# A helical minibinder against a rifamycin methyltransferase

A glycine, the middle one of three in a row, marks this site on 27-O-demethylrifamycin SV methyltransferase from Chloroflexota. It sits at the start of a helix, where the target presents bare backbone to a partner.

Target sequence: MTEDRFRRWLPPRKGIRLLDIGCGTAEEAGELLASGKVADFLGVDLDERAIVEAQARWPEARFMCEDAVRLSPEAVGRFEVILIRRPDLLAQPARWHPVFLRLPVLLRPAGRVIVTLIGGGEAALAQRWLEEAGLRILQVEDRREPEERYWILAE

Starting binder, 92 residues: FKEQLRQLERYEDIFFDLADAVSNLRYIVAQIKFDLQQKYPPPSPEVKRQVARLERIERRLKRVQDPLSEVLRIIADMKDIARELIEMEERS

Backbone model:
Amino acid sequence: MTEDRFRRWLPPRKGIRLLDIGCGTAEEAGELLASGKVADFLGVDLDERAIVEAQARWPEARFMCEDAVRLSPEAVGRFEVILIRRPDLLAQPARWHPVFLRLPVLLRPAGRVIVTLIGGGEAALAQRWLEEAGLRILQVEDRREPEERYWILAE
Amino acid sequence: FKEQLRQLERYEDIFFDLADAVSNLRYIVAQIKFDLQQKYPPPSPEVKRQVARLERIERRLKRVQDPLSEVLRIIADMKDIARELIEMEERS
Repeated sequence: MTEDRFRRWLPPRKGIRLLDIGCGTAEEAGELLASGKVADFLGVDLDERAIVEAQARWPEARFMCEDAVRLSPEAVGRFEVILIRRPDLLAQPARWHPVFLRLPVLLRPAGRVIVTLIGGGEAALAQRWLEEAGLRILQVEDRREPEERYWILAE
Repeated sequence: FKEQLRQLERYEDIFFDLADAVSNLRYIVAQIKFDLQQKYPPPSPEVKRQVARLERIERRLKRVQDPLSEVLRIIADMKDIARELIEMEERS
């Protein structure tokens, strides 16, 4: 059940503002949008073609072709949940490190960050960068999913 | 089909461990590269050569990891099929 993968880590309420950094074509956003909890979904990605596809796929959500480090809370607001799925931190550390450091600026008070990683190396680096940004690691789970083995919850 | 599902779960565990090991090797290479760059500022031509070698190793490890990820996707698909076949037999 794909909806169960996020359920206990989302706030127990409706009206959530969620930011998906590196959303790609957003093919997997359906479970979040169908949850009934997410009122505002913003996906950002650097791939313009992917963003055009994502917007066509989910007319009810918002998508931007933008680098997350350039997002300002004045322009897009702050988010109760920031989701980063399968970032290739080890292949592109210079790209992702600044994104992680910017996360607190984009979070609402008591906001949450969910990061999913393919392997232990990425999970170790993600934890380091979340802590460097001043976020506290609440949980690290080995869910043994083929492409999202490690799930990290921070606030 | 239940026995085949158990066998697939065993192989899934093997490939999860292998993929995780490759991920950890990539992290080790990244750490060596970072430490080398911090220890010798500004970088000499020799340091630059060693960093280039490490970057090639990083790319090679990524090329190993991508097929491992594909095998895990294949196993997941095979498990789905096996589960559907088990359900089909139990309904008949």

All structures and binding outcomes here were computed, and none was measured.

In the starting model, the binder's first helix crossed the target's G119, G120 and G121, with binder residues D20, S23 and N24 hydrogen bonding to that stretch of backbone. On either side, the binder's F16 and Y27 made nonpolar contacts, while its second helix supplied salt bridges. Each round mutated the baseline, meaning the best design up to that point, and was compared with it.

## Round 1: Y to H at position 40

The binder's Y40 lay in a loop and had no lasting contact with the target. The takeaway for this mutation was that predicted binding held steady. Histidine made no lasting contact either, which probably explains the indifference. The starting design remained the baseline.

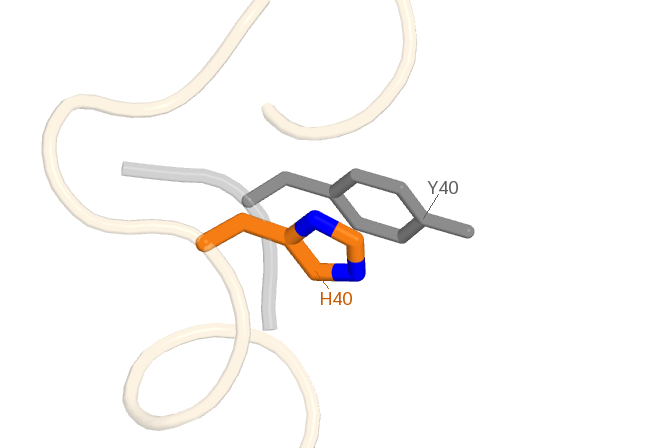
Y to H at position 40, with the old side chain gray and the new one orange; target residues, blue in close-ups, are too distant to be drawn here. These views use one predicted model apiece and draw its polar contacts as dashes; only those that persist from model to model count as bonds in the text.

## Round 2: A to L at position 30

The binder's A30, on the first helix, only grazed target L90. Following the mutation, the complex was predicted to be far more stable.

Leucine reached target P93. Elsewhere, binder D20 gained a salt bridge to target R149, and binder Q65 a hydrogen bond to target E122. The alanine had probably left a hydrophobic patch uncovered, and filling that space may have seated the whole binder better. L30 was carried forward.

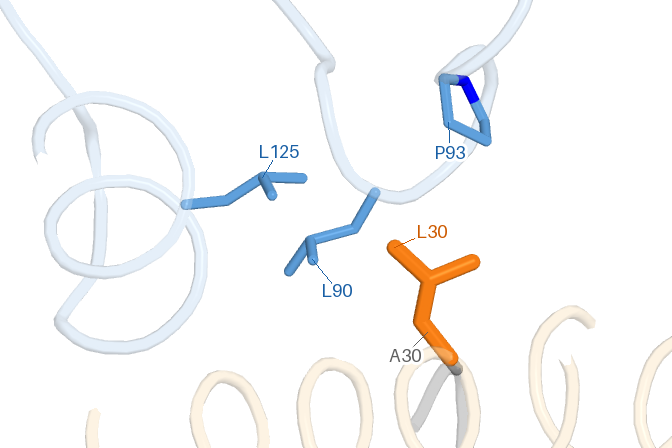
A to L at position 30, with target L90, P93 and L125.

## Round 3: F to Q at position 16 and E to L at position 58

The binder's F16, on the first helix, lay against target R144, E145, P146 and R149, and its backbone hydrogen bonded to R149. Binder E58, on the second helix, brushed target L90 and A91. Scored against the baseline, the variant had about the same predicted binding.

Q16 traded the ring's contacts for a hydrogen bond to the backbone of target R144, and L58 found no regular partner. Binder D17 gained salt bridges to target R144 and R149, and binder N24 settled against target G120. The links from binder R26 to target D88 and from binder Q65 to target E122 disappeared. Gains may have offset losses, though the two mutations could not be separated. Neither was kept.

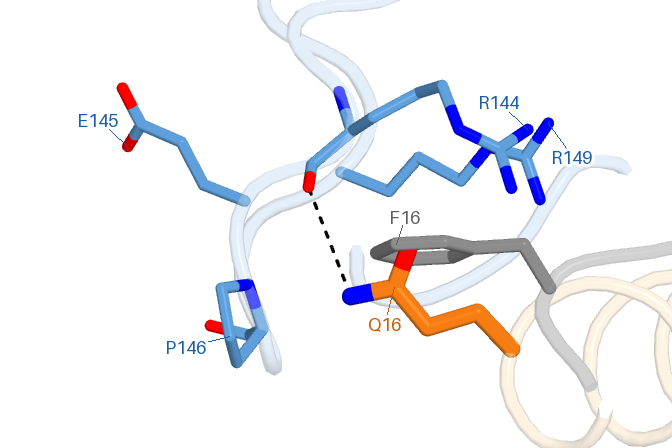
F to Q at position 16, with target R144, E145, P146 and R149.

## Round 4: K to N at position 62

From the second helix, the binder's K62 formed a salt bridge with target D88. This mutation weakened predicted affinity for the target.

Asparagine only skimmed target A91, and binder Q65 lost its hydrogen bond to target E122. A short, neutral amide presumably lacked both the reach and the charge to replace lysine opposite an aspartate. K62 stayed.

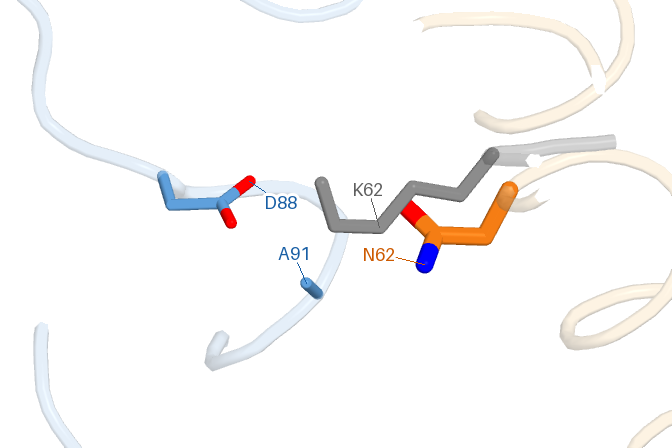
K to N at position 62, with target D88 and A91.

## Round 5: E to L at position 58 and R to K at position 73

Binder E58 was in marginal contact with target L90 and A91. Farther along the second helix, R73 rested on target E147 and formed a salt bridge with it. In this variant, the modelled association was about as strong as in the baseline.

Lysine preserved both interactions with target E147, suggesting that either long, positive side chain could serve. L58 made no sustained contact. Binder N24 gained contact with target G120, while binder Q65 let go of target E122. The baseline was unchanged.

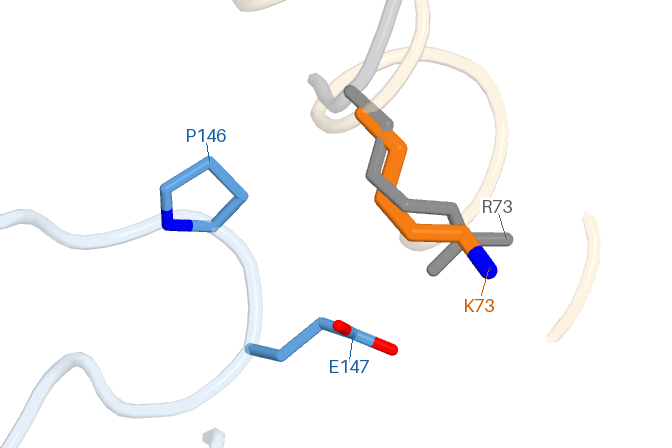
R to K at position 73, with target P146 and E147.

## Round 6: L to Y at position 30 and R to K at position 73

Binder L30 leaned on target P93, and binder R73 paired with target E147. The upshot for this pair was that predicted binding improved.

Y30 spread across target L90, P93, L125 and W129, and binder F34, a helical turn away, came to rest on target R128. K73 kept the salt bridge and added contact with target P146. A broad ring covering a hydrophobic patch seemed the likelier cause, since K73 had brought no gain alongside L58, but this round did not isolate either mutation. Both entered the baseline.

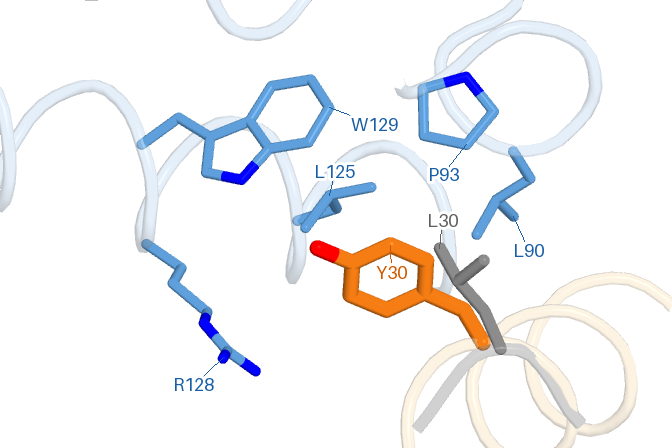
L to Y at position 30, with target L90, P93, L125, R128 and W129.

## Round 7: S to L at position 23 and E to L at position 58

The binder's S23, on the first helix, nestled against target G119 and hydrogen bonded to E122 and to the backbone of G120 and G121. Binder E58 lay at the edge of target L90 and A91. After these mutations, the complex was predicted to be far less stable.

The binder could not be placed reliably, so there were no new contacts to inspect. Because L58 had appeared in two neutral variants, suspicion fell on L23, whose bulky side chain cannot hydrogen bond to exposed backbone. Both mutations were dropped.

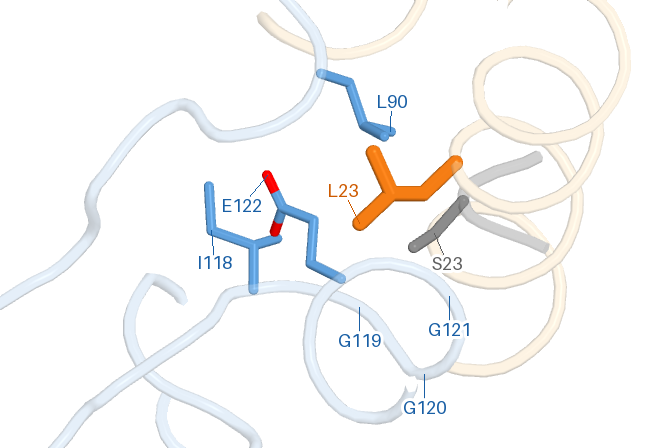
S to L at position 23, with target L90, I118, G119, G120, G121 and E122.

## Round 8: Y to M at position 30

Binder Y30 covered target L90, P93, L125 and W129. Set against the baseline, the methionine variant was judged worse in predicted binding.

Methionine held on to target L90 and L125 but missed P93 and W129, and binder F34 came off target R128. Hydrophobic character alone was apparently not enough, as a slim, flexible chain covered less of the patch than the ring had. Y30 was retained.

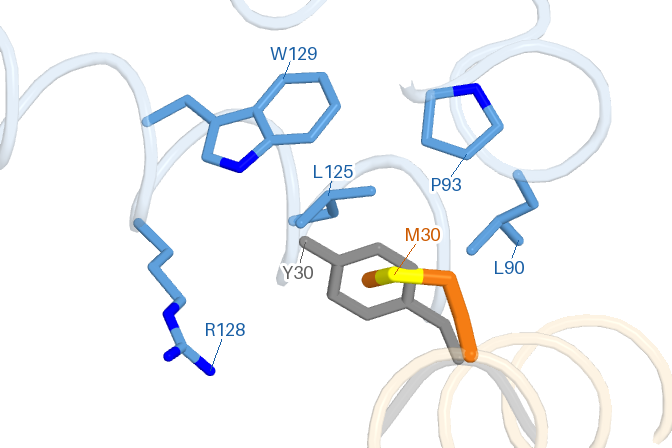
Y to M at position 30, with target L90, P93, L125, R128 and W129.

## Round 9: D to Y at position 20 and L to Y at position 72

Binder D20, on the first helix, hydrogen bonded to the target's G120 backbone and Y150, and formed a salt bridge with its R149. Binder L72, on the second helix, touched target P146. Together, the mutations sharply weakened predicted affinity.

No trustworthy arrangement of the complex emerged. Replacing a small, well-connected carboxylate with a large neutral ring could have disrupted the polar centre of the site, but crowding at position 72 might also have contributed. The baseline stood.

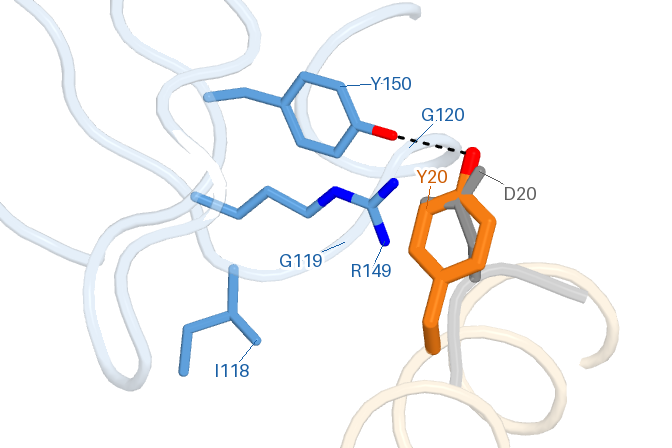
D to Y at position 20, with target I118, G119, G120, R149 and Y150.

## Round 10: R to K at position 26

The binder's R26, on the first helix, bridged target D88 and E122 while lying along L90. In the lysine variant, the computed hold on the target was weaker than in the baseline.

K26 kept target L90 and E122 but lost D88, as did binder K62. Binder Y30 and F34 also parted from target W129 and R128, respectively. Arginine's wide guanidinium group can span neighbouring acids, which lysine's single amino group probably could not do here. R26 stayed.

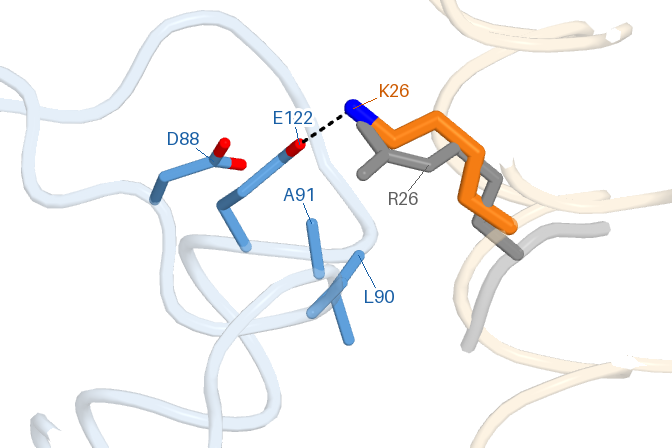
R to K at position 26, with target D88, L90, A91 and E122.

## Round 11: D to T at position 20

Binder D20 tied together the target's G120 backbone, R149 and Y150. The takeaway here was that predicted binding deteriorated greatly.

Threonine managed only a hydrogen bond to target R149. Binder F16 slipped off target P146, and binder N24 lost its bond to the backbone of target G121. Since even a small polar replacement fared so poorly, the position seemed to depend on the carboxylate's charge and geometry. The mutation was discarded.

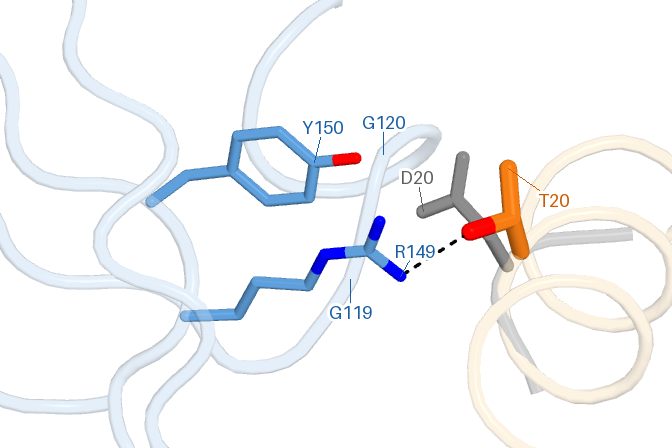
D to T at position 20, with target G119, G120, R149 and Y150.

## Round 12: S to V at position 69

The binder's S69, on the second helix, made only glancing contact with target I118 and P146. Following this mutation, the modelled complex was more stable.

Valine lightly touched the same residues and target E147, so the contacts did not really explain the gain. A nonpolar side chain may simply have suited the space beside an isoleucine and a proline better than a hydroxyl did. V69 joined the baseline.

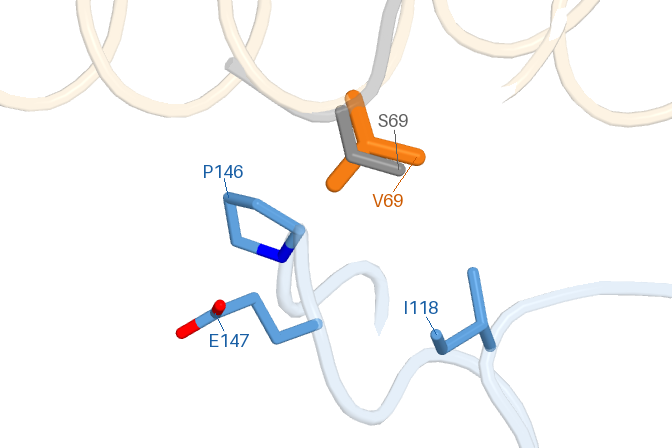
S to V at position 69, with target I118, P146 and E147.

## Round 13: F to V at position 16

Binder F16 stretched over target R144, E145, P146 and R149. Compared with the baseline, this variant was predicted to bind worse.

Valine kept only the contacts with target R149, and binder K73 lost touch with target P146. Binder D20 and N24 gained packing against target R149 and G120, respectively. Valine was probably too short to cover the loop, and this variant lacked the new polar links that may have compensated in the glutamine variant of round 3. F16 was retained.

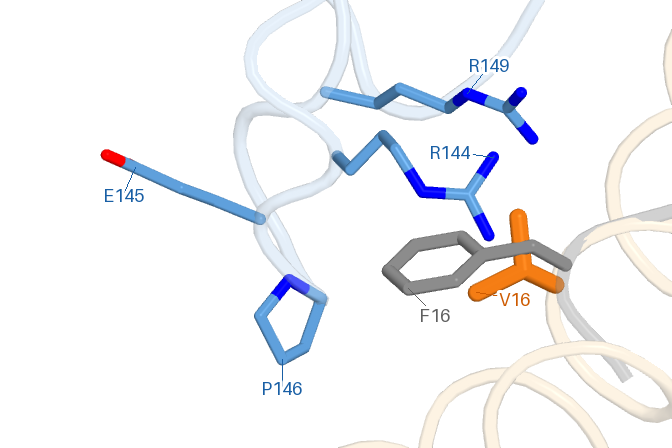
F to V at position 16, with target R144, E145, P146 and R149.

## Round 14: S to N at position 23 and E to L at position 58

Binder S23 fitted against target G119 and bonded to G120, G121 and E122, while binder E58 grazed target L90 and A91. The pair lowered the expected affinity for the target.

N23 stayed against target G119 and bonded to the backbone of G121 and E122, but no longer to G120. L58 again had no stable partner. The salt bridges from binder D20 to target R149 and from binder R26 to target E122 broke, and binder Y30 left target W129. Asparagine's extra bulk plausibly displaced the helix, although its effect was not isolated. Neither mutation was kept.

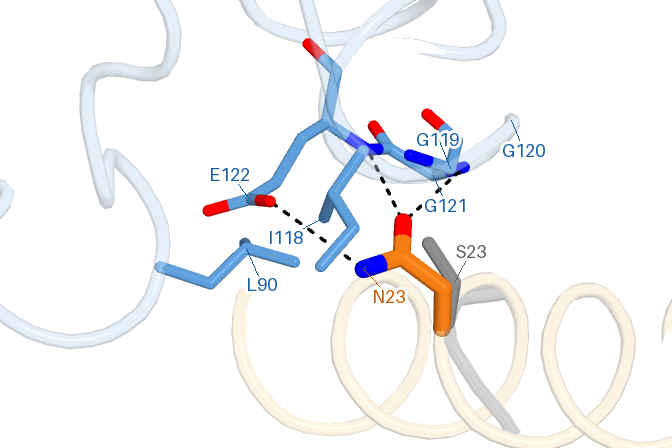
S to N at position 23, with target L90, I118, G119, G120, G121 and E122.

## Round 15: Y to F at position 27 and E to I at position 58

The binder's Y27, on the first helix, sat against target L90, G121, A124 and L125, and binder E58 just reached target L90 and A91. In this variant, predicted binding was about as strong as in the baseline.

F27 kept the same partners, suggesting that the hydroxyl was dispensable. I58 made firmer contact with target L90 and A91, as did binder V69 with target P146 and E147. However, binder Y30, F34 and K62 lost their respective links to target W129, R128 and D88, which may have cancelled the gains. The baseline did not change.

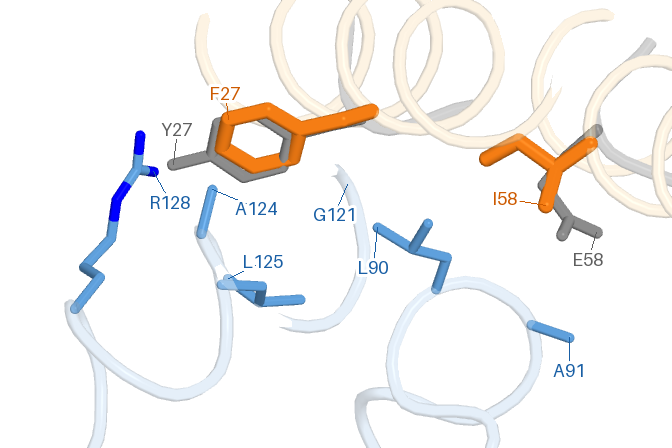
Y to F at position 27 and E to I at position 58, with target L90, A91, G121, A124, L125 and R128.

## Round 16: S to L at position 23 and F to D at position 34

Binder S23 engaged the target's glycine stretch and E122, and binder F34, farther along the first helix, lay on target R128. The result for this pair was a large deterioration in predicted binding.

L23 pressed against target L90, I118, G119, G121 and E122 but made none of serine's hydrogen bonds, and D34 scarcely reached target R128. Binder D20 lost its salt bridge to target R149 and its contacts with Y150, while binder E58 came near the like charge of target D88. Leucine probably wedged the polar centre apart, consistent with round 7, though losing the ring at position 34 may have added to the cost. Both mutations were dropped.

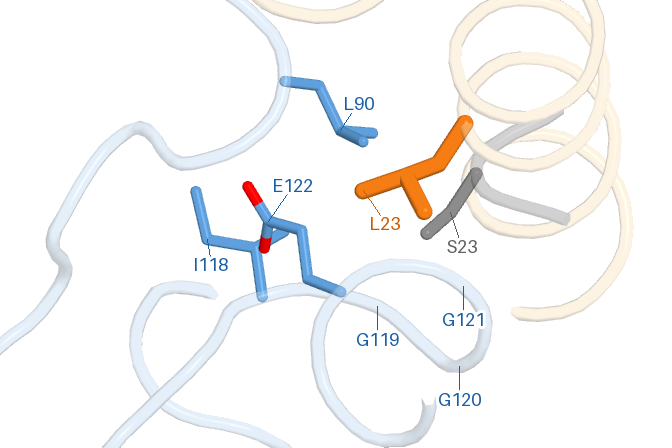
S to L at position 23, with target L90, I118, G119, G120, G121 and E122.

## The best design and what the target wants

The highest-ranked design was the baseline set in round 12: FKEQLRQLERYEDIFFDLADAVSNLRYIVYQIKFDLQQKYPPPSPEVKRQVARLERIERRLKRVQDPLVEVLKIIADMKDIARELIEMEERS

It differed from the start by A to Y at position 30, S to V at position 69 and R to K at position 73. Its predicted binding was far better than the starting design's, and its interface was modelled with confidence.

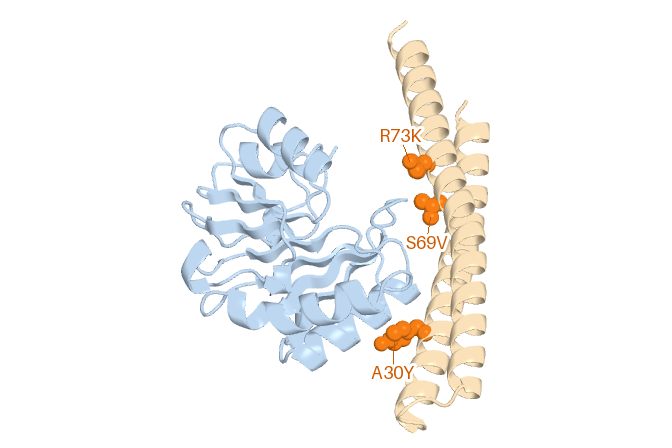
The whole final complex, with the target pale blue, the binder pale orange and the side chains that differ from the start as orange spheres.

At the centre, the predictions favor small, specific polar side chains: aspartate at binder position 20 to link target G120, R149 and Y150, and serine at 23 to meet the glycine backbone. Around them they favor aromatic rings, above all tyrosine at 30 over target L90, P93, L125 and W129. Either tyrosine or phenylalanine appears to suit position 27. Phenylalanine at 16 is preferred to valine, although a variant with glutamine there held level.

Opposite the target's acids, the predictions favor long, positive side chains on the binder: arginine at 26 for target D88 and E122, lysine at 62 for D88, and either at 73 for E147. They also favor valine over serine at 69, while the changes tried at 40 and 58 showed no clear effect of their own. They argue against adding bulk at 23, removing the carboxylate at 20, giving up the ring at 30, or breaking the salt bridges to target D88 with nothing in return.